Researcher: The target is Exodeoxyribonuclease X from Alicyclobacillus: MRIQDTRFVVLDTETTGLDPTIHRIVDISLVEVSKNGIRPLYQTLVNPQQTIPPEASEVHHITNRQVKDKPTWKEVWPTILTHIQDAVRVAHNAKFDRSFLPETHRPWICS

The starting nanobody, numbered sequentially like the target, is: QVQLVESVGGLVQPGDSLRLSCAASGPTAGLYSIAWFRQVPGKEREFVSHISVDGTANYADSVEGRFTISRDSAKRTVYLQMNTLAPEDTAAYYCAALPYGGFGYLEEDAADSWGQGTLVTVSS

The two are predicted to dock like this:
Amino acid sequence: MRIQDTRFVVLDTETTGLDPTIHRIVDISLVEVSKNGIRPLYQTLVNPQQTIPPEASEVHHITNRQVKDKPTWKEVWPTILTHIQDAVRVAHNAKFDRSFLPETHRPWICS
Amino acid sequence: QVQLVESVGGLVQPGDSLRLSCAASGPTAGLYSIAWFRQVPGKEREFVSHISVDGTANYADSVEGRFTISRDSAKRTVYLQMNTLAPEDTAAYYCAALPYGGFGYLEEDAADSWGQGTLVTVSS
């Protein structure tokens, strides 16, 4: 595989809170970064199967009503896998996003 | 689609140590976190330990300080080192592949795949 064919996927999430041991994903976005620029791949709201506290909704503006009929994370995960299984994954925009999602063991090329 | 195979368990004495392994195979195996659960017959499965892809480990209160979970990414194998075993640790131990990095999804229904289970008996 040539370096110029390498793809990176950047993940960004919104959650029900900041503690990865109890809080869940309510929104995930995937963006491809490559030599050809930046391209949106996928975005979905996620039913966290728990209540979104008001303090979380005040930050990201996602409500319990908006997510109640959306797929669960287990239902979304196969689609996420199709986008990331063959990519060198770049770390998330925020530290807590890494604790919700897997990180590859192959380091991306550092500058 | 990930397949999990646990090592053979054993019969040990109180205070002994035992190491379990969970080998993962399949093209997406490296993208899953791995958890250990245990089940005493007639009771619900309970969480024991979890390790994320990046190596972050977490433990149930009942085993913290005695059990250690680790991951060998090259071998795609997760280990559970069980020290200072007591009769209450007697159970069938199962590894599970979880699509989540966080613990908010550490429920039985969150697993995509399970190992076959392995019996650990600590004599009294």

Modeller: None of these binders has been made or tested; all structures and binding effects are computed predictions.

Researcher: Would the nanobody bind better or worse after changing leucine 31 to phenylalanine in CDR1 and glycine 101 to phenylalanine in CDR3? The start has no reliable pose to show what either touches.

Modeller: Better, by prediction, so this variant becomes the parent. Phe31 lies against target Trp77, Leu81, Ile84 and Gln85, and Phe101 against target Leu11, Ile25 and Trp73. Large rings plausibly anchor this mostly hydrophobic surface, though neither mutation can be credited alone.

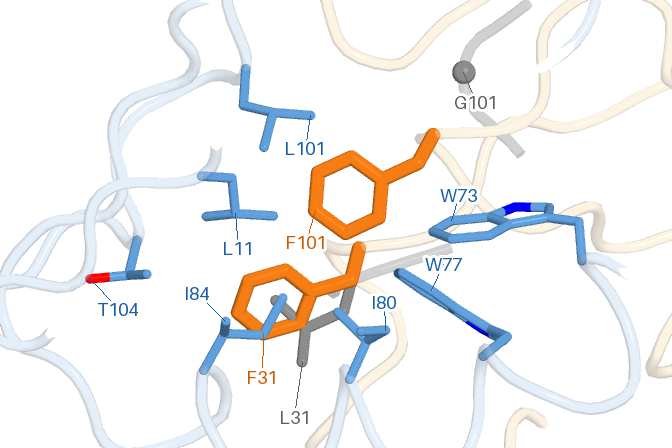
Leucine 31 and glycine 101 to phenylalanine near target Leu11, Trp73, Trp77 and Ile84, with old side chains gray, new ones orange and target residues blue. Here and below, any dashes link polar atoms that lie close in one sampled model; only those that persist from model to model count as bonds in the text.

Researcher: In CDR3, Tyr100 rests on target Leu101 and Pro102. Assume we mutate tyrosine 100 to phenylalanine. Is binding predicted to drop?

Modeller: No, it's predicted to stay about level, and the parent stands. The ring now meets target Leu11, Trp73 and Trp77, apparently trading one hydrophobic contact patch for another.

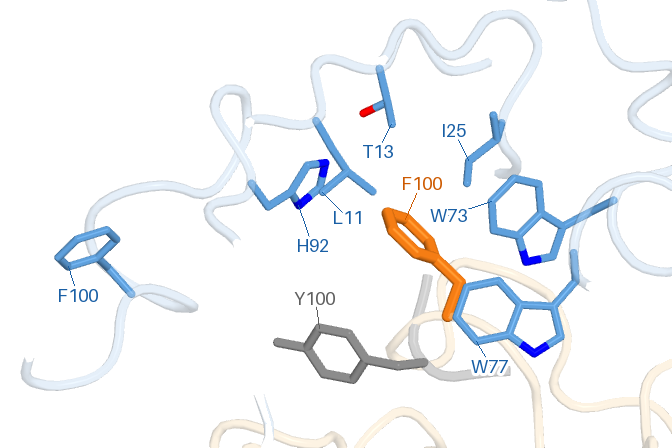
Tyrosine 100 to phenylalanine, with target Leu11, Trp73 and Trp77.

Researcher: From the same contacts, tyrosine 100 to glutamate: keep or toss?

Modeller: Keep; predicted binding improves. The pose shifts, and Glu100 makes a backbone hydrogen bond with target Trp73. Binder Gly102 pairs backbones with target Ile25, while binder Tyr105 leaves target Arg24 to rest on Pro20 and pair backbones with Thr21. Removing the ring may let the loop settle, so the gain needn't come from charge.

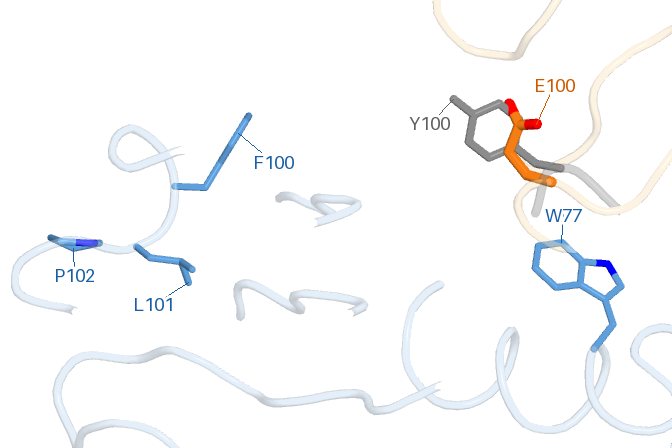
Tyrosine 100 to glutamate, with target Trp77, Phe100, Leu101 and Pro102.

Researcher: CDR3's Asp112 only grazes target Lys74 and Trp77. Does changing aspartate 112 to isoleucine outperform the parent?

Modeller: No, it's predicted to underperform badly, so Asp112 stays. Ile112 leans on Lys74, but binder Phe31 and Phe101 both lose Trp77. The acid may complement the lysine or help shape the loop.

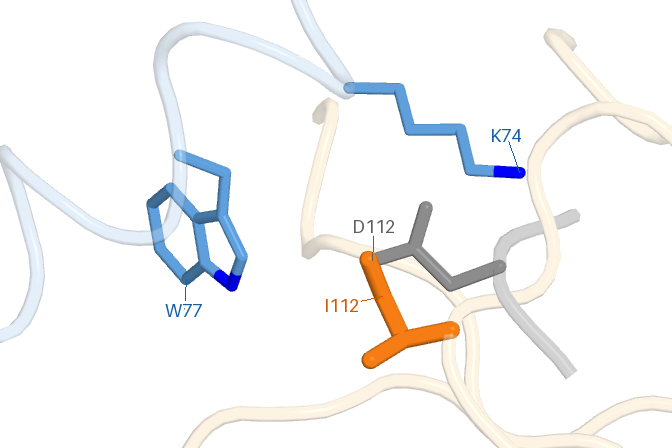
Aspartate 112 to isoleucine, with target Lys74 and Trp77.

Researcher: CDR3's Gly102 has that backbone hydrogen bond with target Ile25. Is glycine 102 to valine likely to be harmful?

Modeller: Yes, the prediction is worse, and we drop it. The pose shifts, and Val102 loses Ile25 and merely brushes target Pro20. Binder Tyr105 abandons target Pro20 and Thr21 for Arg24 and Trp73. A side chain probably obstructs the close backbone approach.

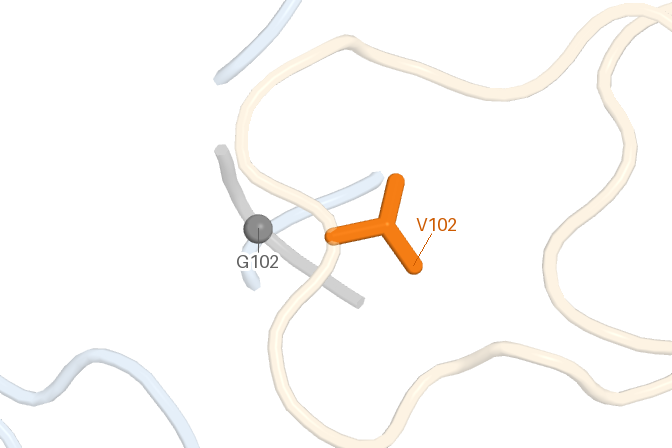
Glycine 102 to valine, with the parent overlaid on the variant's pose and no target residue near enough to draw.

Researcher: Good or bad for binding at that same spot: glycine 102 to alanine?

Modeller: Bad, as modelled, so glycine stays. The pose moves again, leaving Ala102 skimming target Trp73. The Ile25 bond goes, as does binder Tyr105's bond to target Thr21. Even a methyl seems too much, or the loop needs a backbone bend that favors glycine.

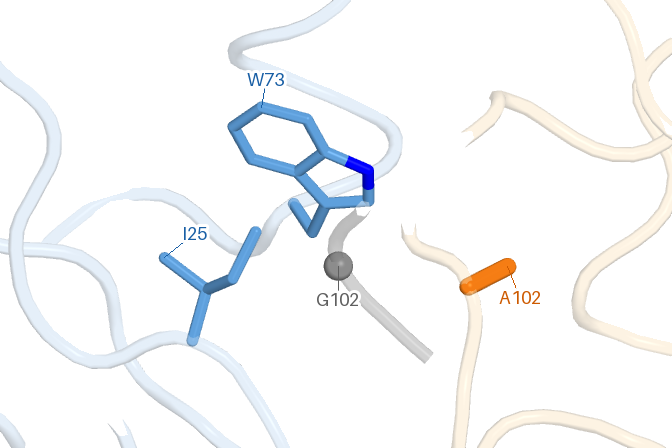
Glycine 102 to alanine, with target Ile25 and Trp73.

Researcher: Back to Asp112, at the edge of target Lys74 and Trp77. Would binding be better or worse after aspartate 112 to lysine?

Modeller: Far worse, by prediction, with no dependable pose, so the parent holds. Repulsion from Lys74 could contribute, but uncharged isoleucine also fares badly, suggesting that losing the aspartate is itself costly.

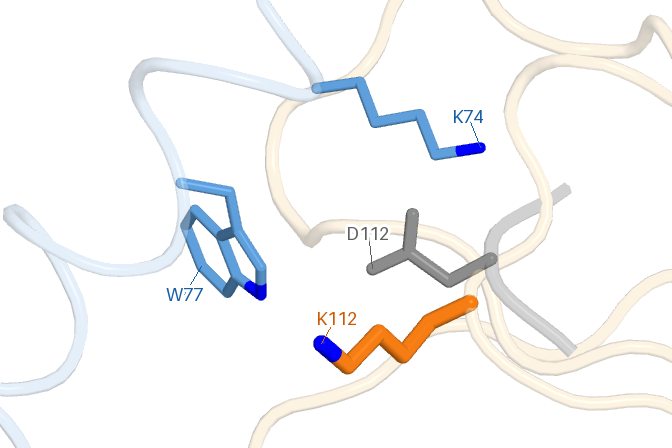
Aspartate 112 to lysine, with target Lys74 and Trp77.

Researcher: Phe31 covers target Trp77, Leu81, Ile84 and Gln85, while CDR3's Leu106 touches target Thr21 and pairs backbones with it. Assume phenylalanine 31 to isoleucine plus leucine 106 to serine. Is binding predicted to drop?

Modeller: Yes, it's predicted to drop steeply, and neither is kept. No trustworthy pose remains. Losing the ring is a plausible cause, but this variant can't separate the two mutations.

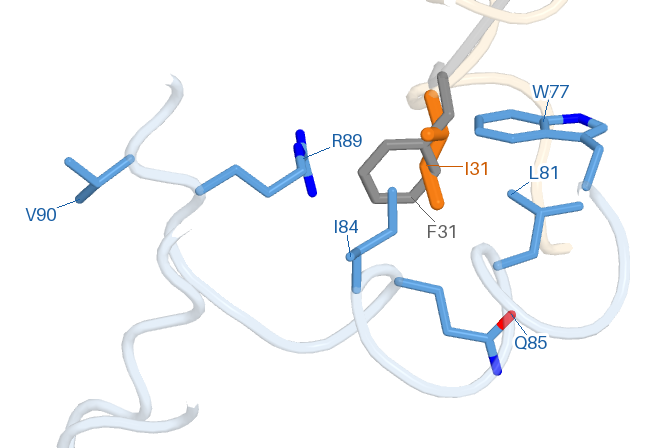
Phenylalanine 31 to isoleucine, with target Trp77, Leu81, Ile84 and Gln85.

Researcher: CDR3's Glu107 forms a salt bridge with target Arg24. Glutamate 107 to glutamine: keep or toss?

Modeller: Keep; computed binding improves. Gln107 still hydrogen-bonds to Arg24 and adds a bond to the backbone of target Ile22. An amide can donate as well as accept hydrogen bonds, which may outweigh the lost charge.

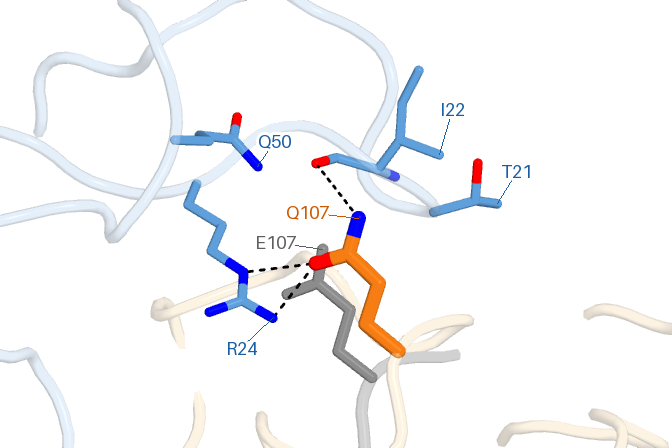
Glutamate 107 to glutamine, with target Thr21, Ile22 and Arg24.

Researcher: Leu106 meets target Thr21 through both side chain and backbone. Is it correct that leucine 106 to glycine outperforms the parent?

Modeller: Correct, it's predicted to, and becomes the new parent. The backbone bond survives, and binder Gln107 now nestles against target Ile22. The leucine appears dispensable, and glycine may let the loop fit more closely.

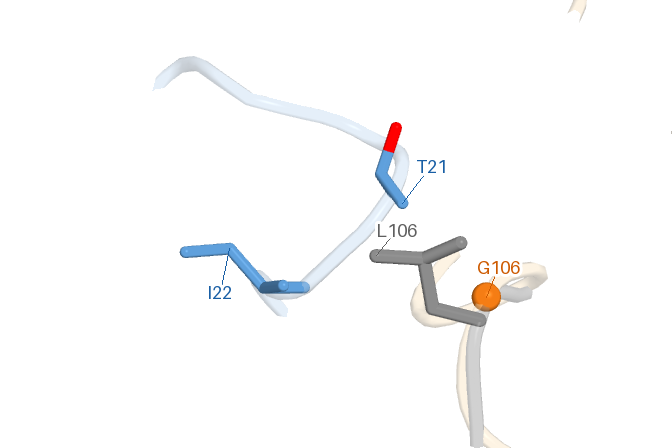
Leucine 106 to glycine, with target Thr21 and Ile22.

Researcher: CDR1's Tyr32 lies against target Trp77 and hydrogen-bonds to it. Is tyrosine 32 to valine likely to be harmful?

Modeller: Yes, likely harmful on these predictions, so we retain tyrosine. Val32 makes no lasting target contact, presumably because it is too short and has no hydroxyl.

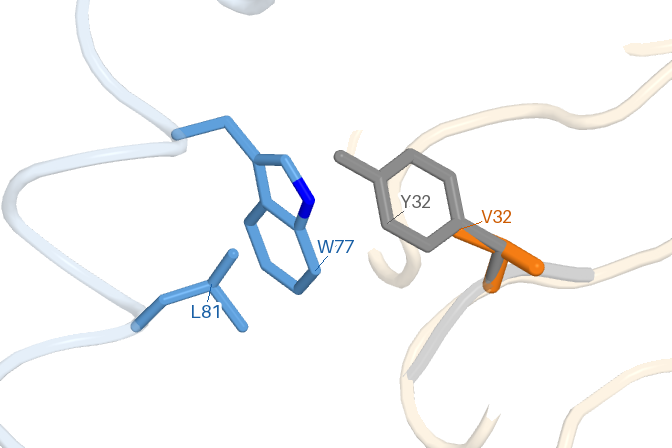
Tyrosine 32 to valine, with target Trp77 and Leu81.

Researcher: CDR3's Tyr105 rests on target Pro20 and Thr21 and pairs backbones with both. Good or bad: tyrosine 105 to methionine?

Modeller: Very bad in the model, so it's discarded. Met105 touches both but keeps only the Pro20 bond. Binder Gly102 and Gly106 also lose their backbone bonds to target Ile25 and Thr21. Tyrosine's broad ring may brace the whole loop in a way flexible methionine can't.

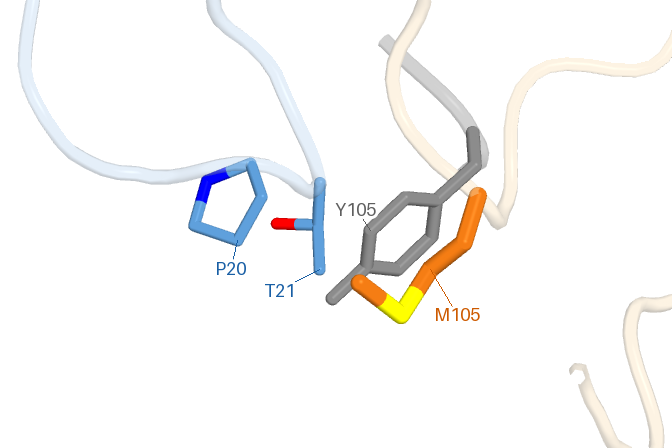
Tyrosine 105 to methionine, with target Pro20 and Thr21.

Researcher: In CDR2, Asp54 lightly brushes target Arg98, Ser99 and Phe100. Better or worse after aspartate 54 to proline?

Modeller: Neither; predicted binding is similar, and the parent stays. Pro54 has no persistent contact, although binder Phe31, Val53 and Glu100 pick up target Trp108. The position seems peripheral.

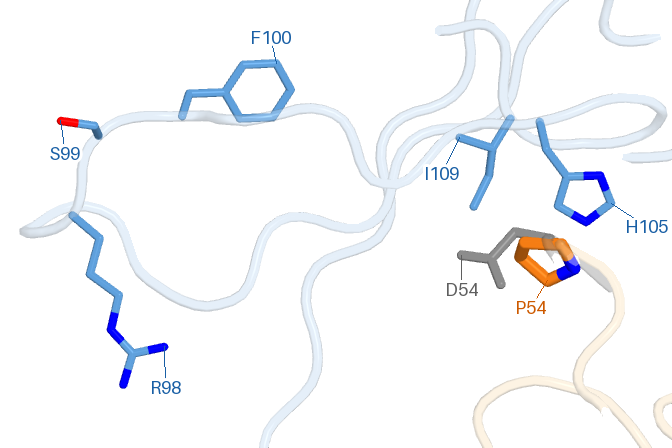
Aspartate 54 to proline, with target Arg98, Ser99 and Phe100.

Researcher: CDR3's Pro99 sits against target Trp73 and Trp77. Assume proline 99 to arginine. Is binding predicted to drop?

Modeller: No, it's predicted to hold roughly level, and proline stays. Arg99 keeps both tryptophans and reaches target Lys74, but binder Asp109 and Ala111 lose their backbone hydrogen bonds to that lysine. Gain and loss may cancel.

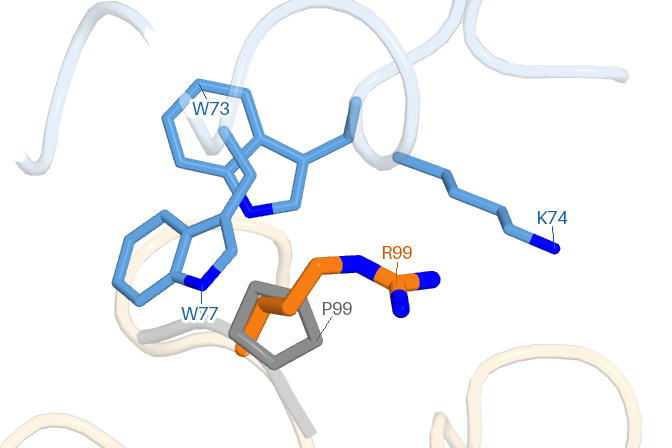
Proline 99 to arginine, with target Trp73, Lys74 and Trp77.

Researcher: CDR3's Ala110 has only slight contact with target Arg24 and Lys74. Alanine 110 to aspartate: keep or toss?

Modeller: Toss; predicted binding worsens sharply. Asp110 does form a salt bridge with Arg24, but the pose shifts. Binder Glu100 and Phe101 lose target Trp73, and Gly102 loses target Ile25. The larger side chain seems to displace contacts worth more than the bridge.

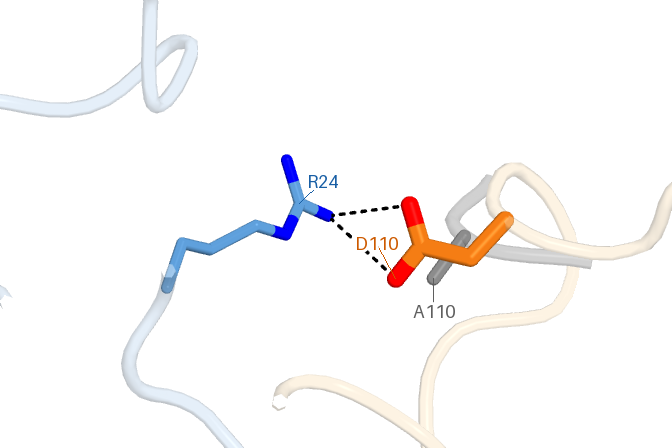
Alanine 110 to aspartate, with target Arg24.

Researcher: Phe31 now spans target Trp77, Leu81, Ile84, Gln85 and Pro102. Does phenylalanine 31 to valine outperform the parent?

Modeller: No, it's predicted to fall far short, so phenylalanine remains. Val31 reaches only Leu81. This single mutation suggests that the patch needs a broad side chain as well as a hydrophobic one.

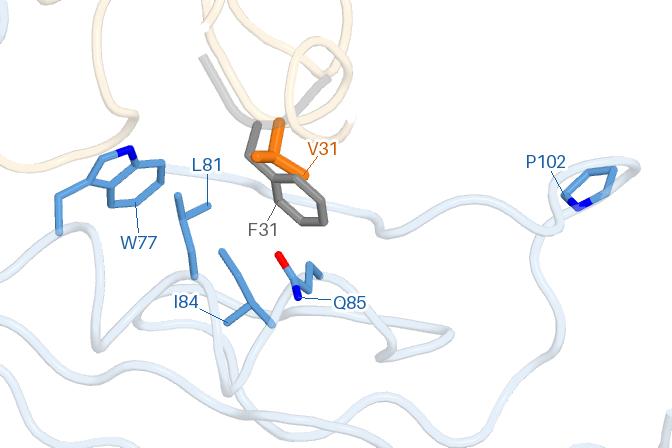
Phenylalanine 31 to valine, with target Trp77, Leu81, Ile84, Gln85 and Pro102.

Researcher: Gly102 still pairs backbones with target Ile25. Is glycine 102 to tyrosine likely to be harmful?

Modeller: Yes, it's predicted to be very harmful, and isn't kept. Tyr102 gives up Ile25 and lies on target Trp73, which binder Glu100 and Phe101 both lose. As with alanine and valine, a side chain here appears to disrupt the loop's fit.

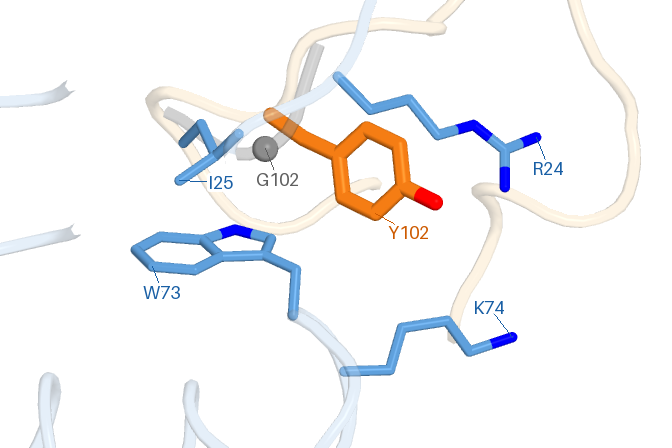
Glycine 102 to tyrosine, with target Arg24, Ile25, Trp73 and Lys74.

Researcher: Tyr32 touches and hydrogen-bonds to target Trp77, and Tyr105 holds target Pro20 and Thr21. Good or bad: tyrosine 32 to tryptophan with tyrosine 105 to histidine?

Modeller: Very bad, by prediction, so both tyrosines stay. Trp32 touches Trp77 without the hydrogen bond, while His105 keeps the old contacts and adds a bond to Thr21. The pose shifts, costing binder Phe31 its Trp77 contact and Glu100 its bond to target Trp73. The contacts don't reveal which mutation is responsible.

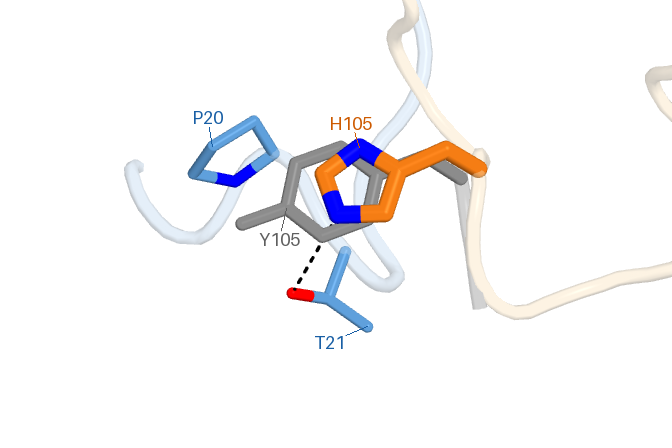
Tyrosine 105 to histidine, with target Pro20 and Thr21.

Researcher: Returning to Ala110, just within reach of target Arg24 and Lys74: better or worse after alanine 110 to leucine?

Modeller: Worse, the model suggests, so alanine stays. Leu110 presses on Arg24, binder Phe103 picks up target His23 and Arg24, and Gly102 loses its bond to target Ile25. Aspartate does much the same, which points to size as a shared problem.

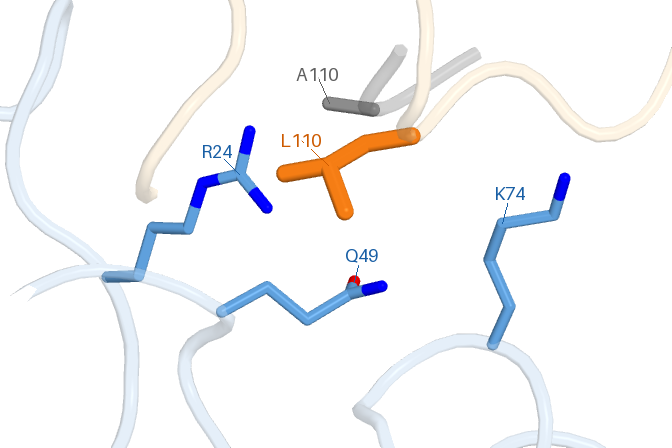
Alanine 110 to leucine, with target Arg24, Gln49 and Lys74.

Researcher: Which design comes out best overall?

Modeller: The one carrying Phe31, Glu100, Phe101, Gly106 and Gln107. It has a confidently modelled interface and is predicted to bind far better than the start: QVQLVESVGGLVQPGDSLRLSCAASGPTAGFYSIAWFRQVPGKEREFVSHISVDGTANYADSVEGRFTISRDSAKRTVYLQMNTLAPEDTAAYYCAALPEFGFGYGQEDAADSWGQGTLVTVSS

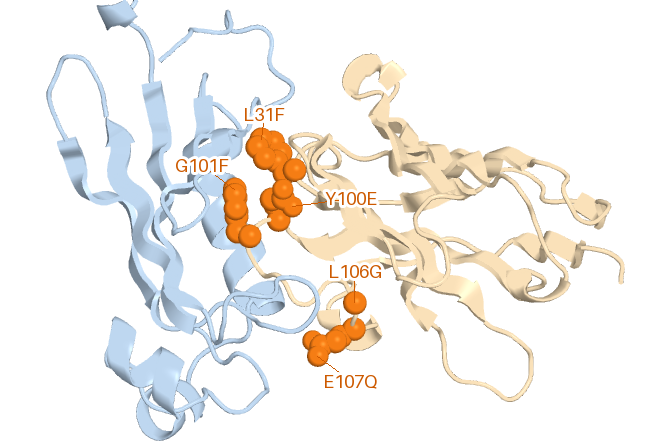
The final complex, with the target pale blue, the binder pale orange and side chains that differ from the start as orange spheres.

Researcher: What does this target want from a binder?

Modeller: The predictions favor aromatic side chains on its hydrophobic surface. Binder Phe31 covers the target helix from Trp77 to Gln85, Tyr32 hydrogen-bonds to Trp77, and Phe101 sits among target Leu11, Trp73, Trp77, His92 and Phe100.

They also favor close backbone pairing between CDR3 and the target loop from Pro20 to Ile25, with binder glycines at 102, 104 and 106 and tyrosine at 105. Around that, the binder does best with glutamate rather than a ring at 100, glutamine at 107 beside target Arg24, and aspartate at 112 beside target Lys74. Binder Asp109 and framework Arg76 form salt bridges with target Arg24 and Glu103 respectively, though neither is varied here. Positions 54 and 99 each tolerate the one substitution tried.

The predictions argue against shrinking the rings at 31 and 32, replacing Tyr105 or Asp112, adding a side chain at 102, or enlarging Ala110. Even a new salt bridge is a poor trade when it costs the loop its backbone pairing.